Design review of a minibinder against a Uma2 family endonuclease

A valine sits in the middle of this site, a small hydrophobic side chain on a helix lined with arginines and a lysine. It belongs to a Uma2 family endonuclease from Planctomycetota, possibly a single domain of the protein, which is the target for a helical minibinder of 76 residues. Nothing here is measured in a lab: the structures are predicted, and each effect is judged by a computed score for the interface.

Target sequence: MLRQLKTIKAQSSAEVVGPEDHGRIMTLAEYRAARGAPGYKYELIDGALVVSPNPIPNHDYWIQYVRNAIAAYARRHLGKVAHISEAAEVEVVGRTAPTRPIPDLSVYDAFPYPPPPSWDDVVPVLVVEVISNRRAAKDTVRNRHLYWQVRGLREYGIINPENAPLAPTLIALRRKRGARTWDERVVPFGRSYRSGALPGLSINLKQKTKE

Starting binder sequence: MIKLNGKEYDLKNIEEAKAFAEDMREVVKEYYKTGKLKGFDSVDAAIFEIFEAFKAAGWTEDEIYEYLAYIVFGPR

Backbone model:
Amino acid sequence: MLRQLKTIKAQSSAEVVGPEDHGRIMTLAEYRAARGAPGYKYELIDGALVVSPNPIPNHDYWIQYVRNAIAAYARRHLGKVAHISEAAEVEVVGRTAPTRPIPDLSVYDAFPYPPPPSWDDVVPVLVVEVISNRRAAKDTVRNRHLYWQVRGLREYGIINPENAPLAPTLIALRRKRGARTWDERVVPFGRSYRSGALPGLSINLKQKTKE
Amino acid sequence: MIKLNGKEYDLKNIEEAKAFAEDMREVVKEYYKTGKLKGFDSVDAAIFEIFEAFKAAGWTEDEIYEYLAYIVFGPR
């Protein structure tokens, strides 16, 4: 049974990619048809496959911390949060090659039912990324440019525990009307940040949001 | 060519690009301590302007993001 199941999977038309494929040029169709070896996240950035390791526990802790805060907000503010995803492709239009970053957390204020067949049919209002290493730090700088090109996306949060794993800073980037760049606020650990994209959401990394 | 606090840097020159990155890193560090960013409206505005200056000087986007990651986040 297991051998035959593995043989059947190995004979499928789906290509398997892994960390050795980092930097490989792929079409969007090839990227979406491929399956990734476990343990990694696979993104298509300007036509190149970008492979990064899955979260370590501290990275995951901060992703879940923010996810739980937004879920609590959603229960208190009915109709403000339609969907939350940790796996959503975000279409970046206006690039010369296909570009689909996958934020650690994506929050949607609108999400159709039945769910759309493609992530290209929805746009998050807020995305969050957690830095776990130098390459992730570089990616968040690149993503400031990429997410700026996503017209419906209003807010980009970056959690940086690198210098203080138990006391991370939050860098909050907001799209302001008429601006050419993000409006940036650096929020030290222990200070509250109030979201513009989700009115009434308050995030304090030191003090959990009450239900 | 980019200016920072009255000093000019020719970013086509690798040693001047490195010196700019070190000096700009100090500006960002001071901003995170005091809330005052000398020479720019915001860190994000600085990132966009620095990116364009490095690109005009002929650096690849990947190289530019290495410099910018150092400027914003510092050494590992």

The valine is target V141. In the starting model, binder helices 2 and 3 meet over it, with helix 3 running past target R134, A137 and K138, and helix 2 reaching target R144, W182 and E184. Binder helix 1 touches target V186 on a neighbouring strand. Every target residue discussed is numbered above 130, and every substitution is in the binder. Each design is made from the incumbent, the best design so far.

The first design is I47Q/D62Q. Binder I47, on helix 2, rests against target V141 and R144, while D62, on helix 3, forms a salt bridge with target K138. The pair ranks lower, and the starting design remains the incumbent. The binder can no longer be placed with confidence. Making a hydrophobic contact polar and removing a complementary charge could each do harm, but their effects cannot be separated here.

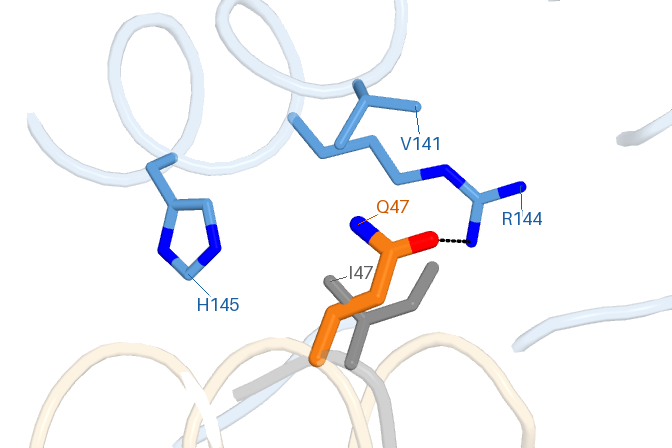
Binder I47Q beside target V141, R144 and H145, with the old side chain in gray, the new one in orange and target residues in blue. These views use one predicted model apiece and draw its polar contacts as dashes; a bond that most other predictions lack is treated as absent in the text.

F73L changes a helix 3 phenylalanine that lies across target I131, A137, V141 and N160. The score is about level, so the substitution is not kept. Leucine holds I131 and A137 but gives up the other two, and binder Y65 loses a hydrogen bond to target H145. This largely hydrophobic patch seems not to require an aromatic ring.

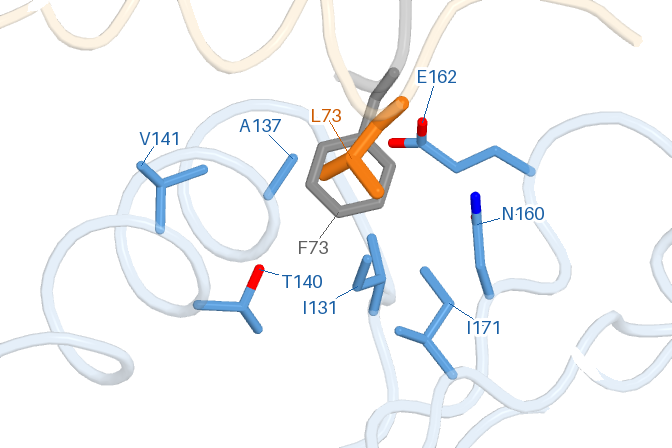
Binder F73L with target I131, A137, V141 and N160.

A69I replaces a helix 3 alanine that sits against target K138 and makes a backbone hydrogen bond to target R134. The result is a large predicted loss, with no reliable placement of the binder. The two helices probably approach too closely here to admit a bulky, branched side chain.

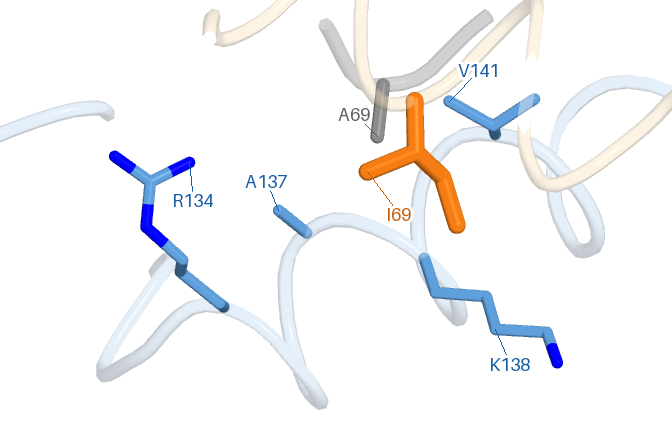
Binder A69I with target R134, A137, K138 and V141.

On helix 2, V43L lengthens a side chain that touches target E184. This design ranks far higher and becomes the incumbent. Leucine only grazes target R144 and E184, so its contacts do not explain a gain of this size. One possibility is that leucine, which favors helices more than valine does, steadies this end of helix 2.

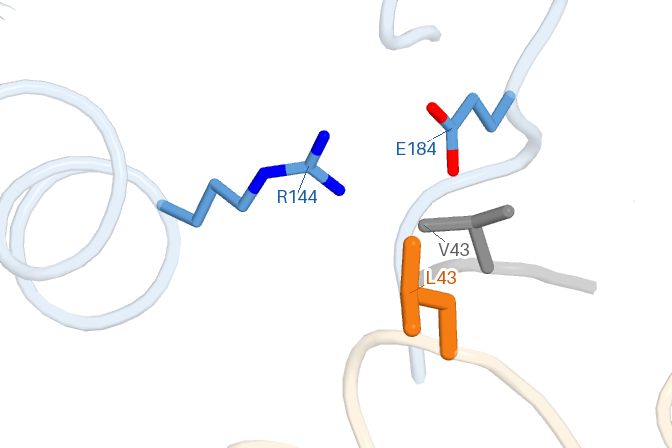
Binder V43L near target R144 and E184.

Y65E puts an acid in place of the helix 3 tyrosine that covers target K138, V141 and R142. It is far inferior by the score, and the model finds no dependable arrangement of the complex. Although glutamate complements the nearby charges, it likely cannot replace a broad ring lying over the valine and the hydrocarbon stems of the basic residues.

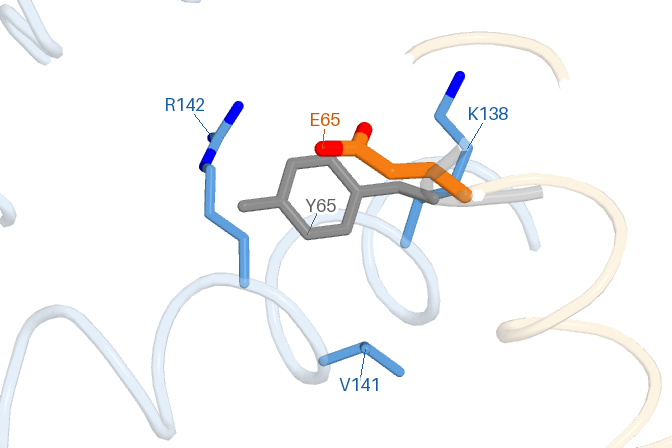
Binder Y65E facing target K138, V141 and R142.

E66D shortens the next residue on helix 3, a glutamate that leans on target K138 and pairs with its charge. A predicted gain follows, and E66D joins V43L in the incumbent. Aspartate keeps the salt bridge without the packing, and binder R76 now touches target R134. The shorter acid may hold the same charge pair with less flexibility to give up.

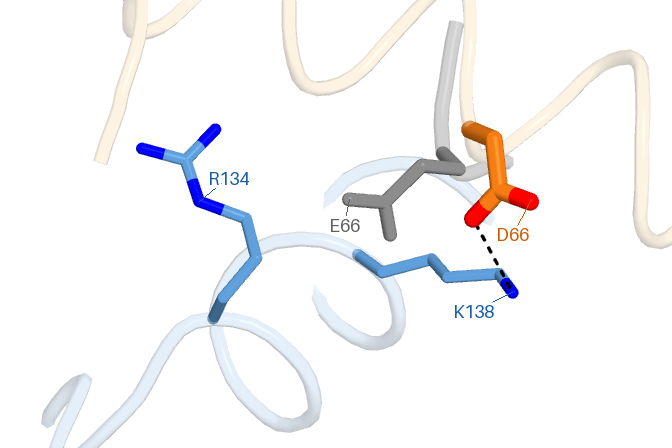
Binder E66D with target R134 and K138.

D44E extends a helix 2 aspartate that contacts target T181 and W182 and hydrogen bonds to the W182 backbone. The design ranks far lower and is set aside. Glutamate adds contact with target L173 and a salt bridge to R144, but it loses the hydrogen bond and brings its charge near target E184. The extra reach probably misplaces the carboxylate, even though it touches more of the target.

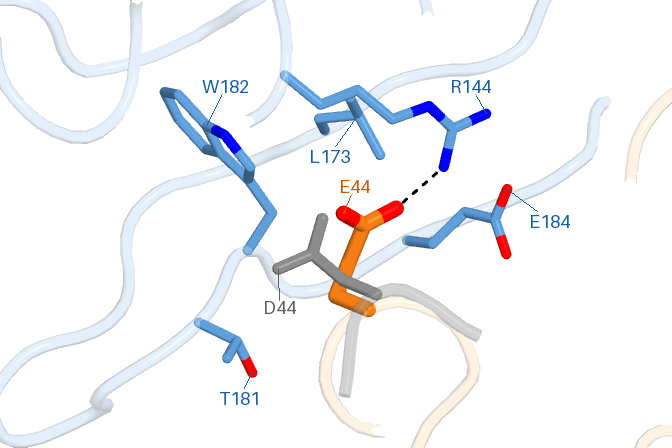
Binder D44E among target R144, L173, T181, W182 and E184.

R76Q alters the binder's C-terminal residue, an arginine lying against the similarly charged target R134. It is superior by the score and is carried forward. Glutamine contacts R134 and A137, and relief of charge repulsion is the likely benefit. The interface also adjusts elsewhere: binder Y31 and Y32 gain hydrogen bonds to target E184, and L43 moves its contact from E184 to R144. Binder A69 loses its hydrogen bond to R134, and F73 leaves N160.

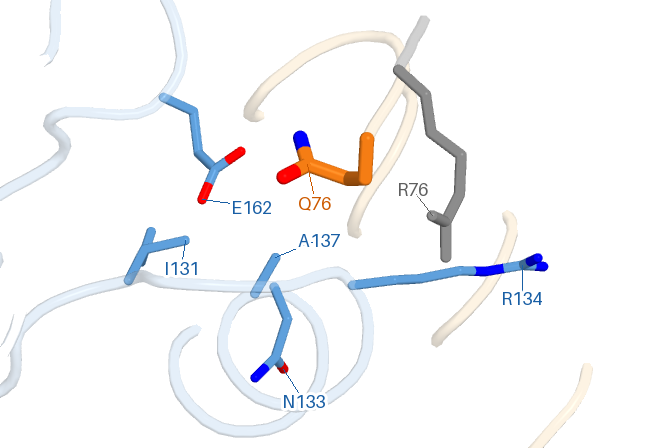
Binder R76Q with target I131, R134, A137 and E162.

A69P substitutes the helix 3 alanine, now nestled against target A137 and K138. The predicted loss is large, and the binder's position becomes uncertain. Proline lacks the backbone amide hydrogen that a helix uses, and its ring takes up room, so it may both distort helix 3 and crowd this close approach.

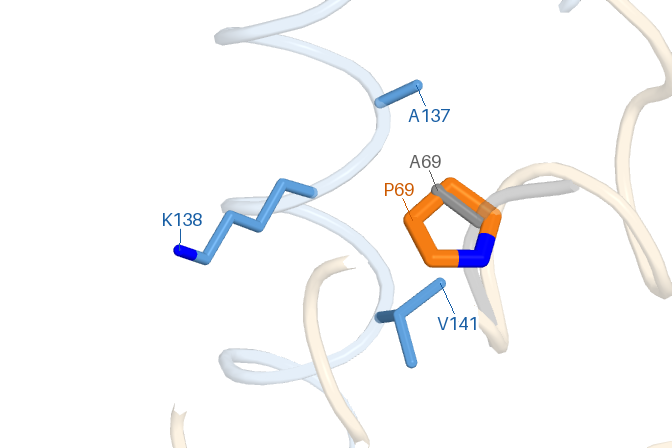
Binder A69P beside target A137, K138 and V141.

D44E is tried on the updated incumbent, where the aspartate touches target T181 and W182, already forms a salt bridge with R144 and lies near E184. It ranks far lower here too. Glutamate retains both charge interactions but leaves T181, while hydrogen bonds from binder Y32 to E184 and from binder S42 to T181 disappear. The same result on two backgrounds suggests that side chain length matters at this position.

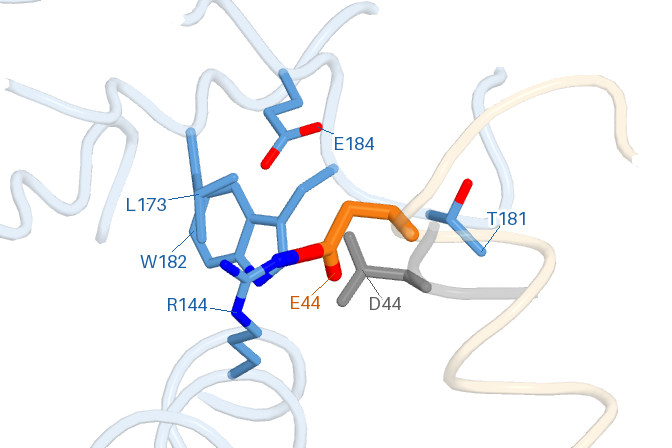
Binder D44E with target R144, T181, W182 and E184.

L43R places a positive charge where the helix 2 leucine meets target R144. The design is far inferior by the score. Arginine lies against target E184 instead, and the binder shifts, bringing its F48 and F51 onto target H145 while I47 leaves V141. Both helix 1 hydrogen bonds to E184 are lost. Repulsion from R144 plausibly contributes to the displacement.

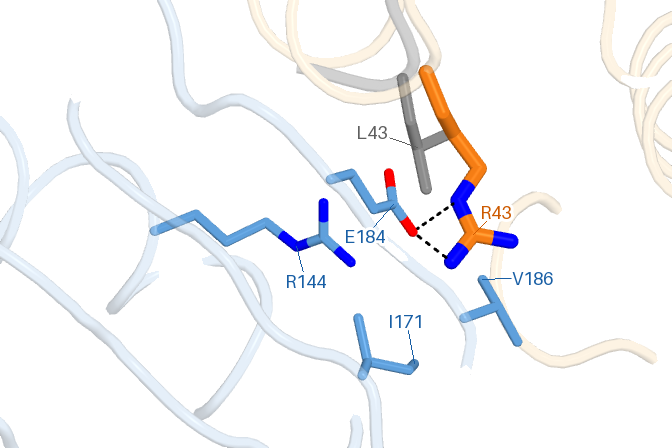
Binder L43R near target R144, I171, E184 and V186.

L43E gives the opposite charge to the same leucine beside target R144. This too is a large predicted loss. Glutamate forms a salt bridge with R144, but it also presses against the acidic E184, and the hydrogen bonds from binder Y32 and S42 are lost. Between a base and an acid, either charge meets a repelling neighbour, which may be why neutral leucine fares better than both.

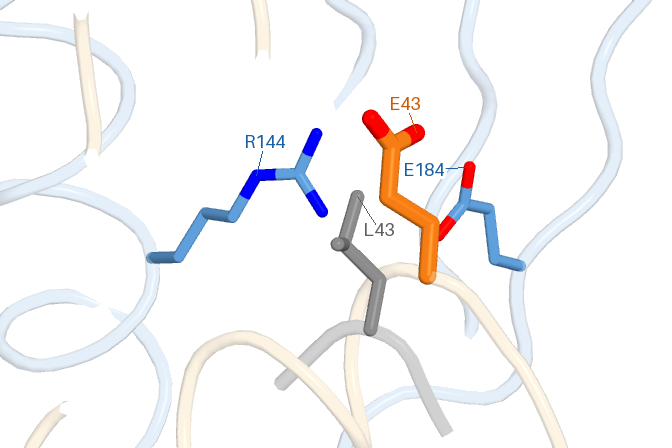
Binder L43E with target R144 and E184.

F73R exchanges the helix 3 ring, now resting on target I131, A137 and V141, for a long basic side chain. It ranks far below the incumbent. Arginine abandons all three for target E162, and binder I47 also loses touch with V141. A charged group appears poorly suited to this nonpolar patch and leaves it uncovered.

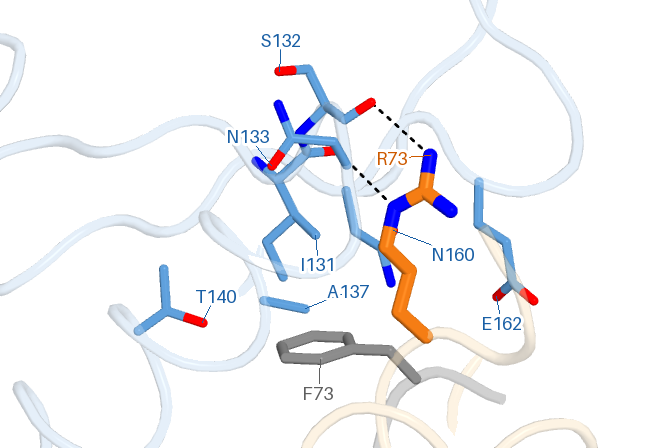
Binder F73R with target I131, A137, N160 and E162.

F73I offers a branched aliphatic side chain in place of the same ring on target I131, A137 and V141. The ranking is essentially unchanged, and the incumbent stays. Isoleucine keeps I131 and A137 without reaching V141, much as leucine does on the starting design. Covering those two residues may be enough.

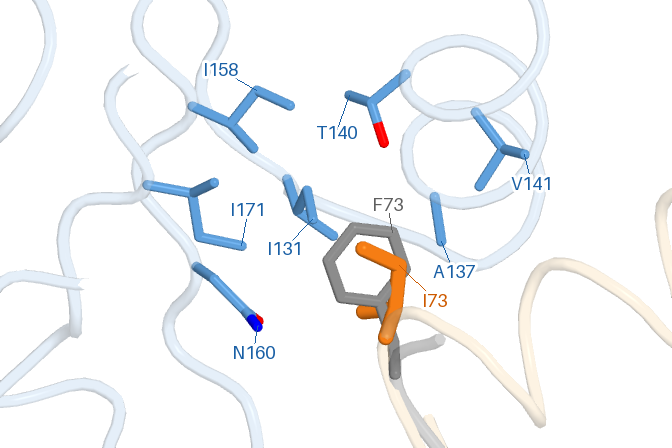
Binder F73I beside target I131, A137, T140 and V141.

F73M puts a flexible, unbranched side chain where phenylalanine meets those same three target residues. By the score it is far inferior. Methionine touches only I131, binder Y31 and S42 lose their hydrogen bonds to the target, and L43 parts from R144. Hydrophobicity alone seems insufficient, and the patch probably needs the shape of a ring or a branched chain.

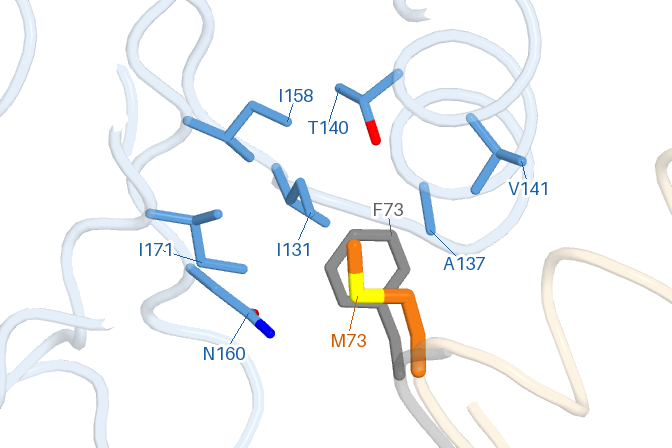
Binder F73M with target I131, A137, V141 and I158.

A69L enlarges the alanine that faces target A137 and K138. The outcome is a large predicted loss. Leucine keeps both contacts and adds R134, but binder V72 comes away from target V141, Q76 from A137 and L43 from R144. The added bulk likely props the surfaces apart, in keeping with the results for isoleucine and proline.

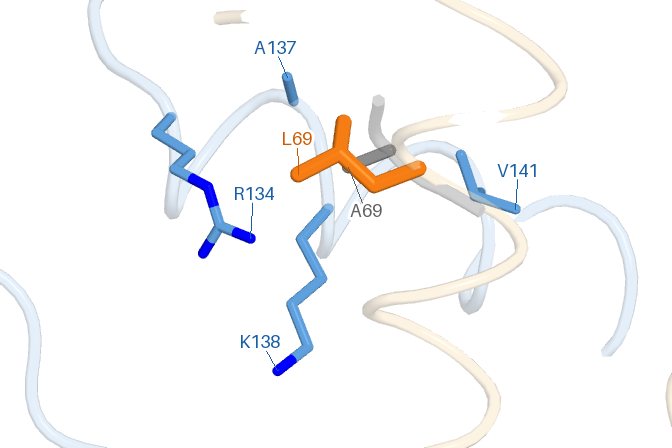
Binder A69L facing target R134, A137, K138 and V141.

Y32H/F73L changes two helices at once. Binder Y32, on helix 1, hydrogen bonds to target E184 and touches V186, while F73 covers target I131, A137 and V141. The pair ranks higher and becomes the incumbent. Histidine preserves both of the tyrosine's interactions. Leucine keeps all three hydrophobic contacts, reaches target N160 and hydrogen bonds to it through the binder backbone. Binder Q76 also gains a hydrogen bond to N160, while Y31 and S42 lose theirs to the target and D44 leaves W182. The new bonds to N160 may help, but neither substitution can take the credit, since F73L alone is neutral on a different background and Y32H is never tried alone.

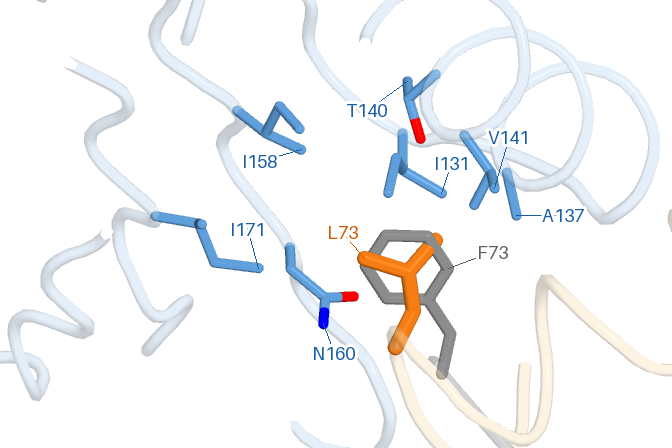
Binder F73L, from Y32H/F73L, with target I131, A137, V141 and N160.

The best design overall is therefore Y32H/V43L/E66D/F73L/R76Q. It ranks far higher than the starting design, and its interface is predicted with confidence.

Final binder sequence: MIKLNGKEYDLKNIEEAKAFAEDMREVVKEYHKTGKLKGFDSLDAAIFEIFEAFKAAGWTEDEIYDYLAYIVLGPQ

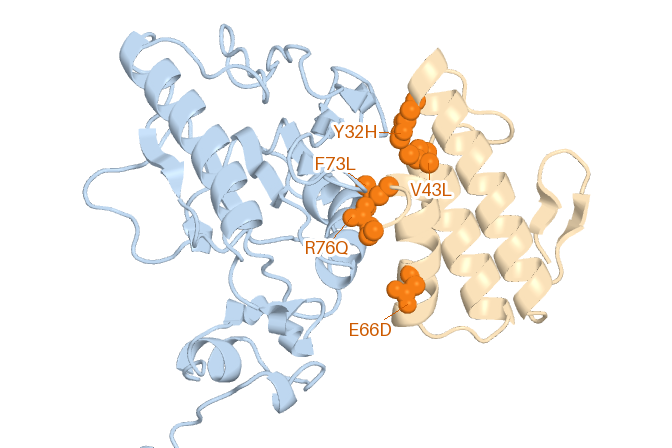
The whole final complex, with the target in pale blue, the binder in pale orange and the side chains that differ from the start as orange spheres.

The predictions favor a binder with a hydrophobic centre over target V141, supplied here by I47, Y65, V72 and L73. Position 65 does much better as tyrosine than as glutamate. Position 73 accepts phenylalanine, leucine or isoleucine against target I131 and A137, while methionine and arginine fare badly. Position 69 is best left as alanine, apparently so that helix 3 can lie close to target A137 and K138. On helix 2, leucine is the preferred residue at position 43, between target R144 and E184.

Around that centre, the predictions favor short acids facing the target's bases: in the final model, binder D44 pairs with R144, D62 with R135 and K138, and D66 with R134 and K138. At the edges, neutral glutamine suits position 76, and a ring that can hydrogen bond at position 32 engages target E184 and V186. The changes to avoid are bulk or proline at 69, either charge at 43, a longer acid at 44, arginine at 76, and glutamine at 47 and 62 together. A new salt bridge is no assurance of better predicted binding when it comes at the cost of the surrounding fit.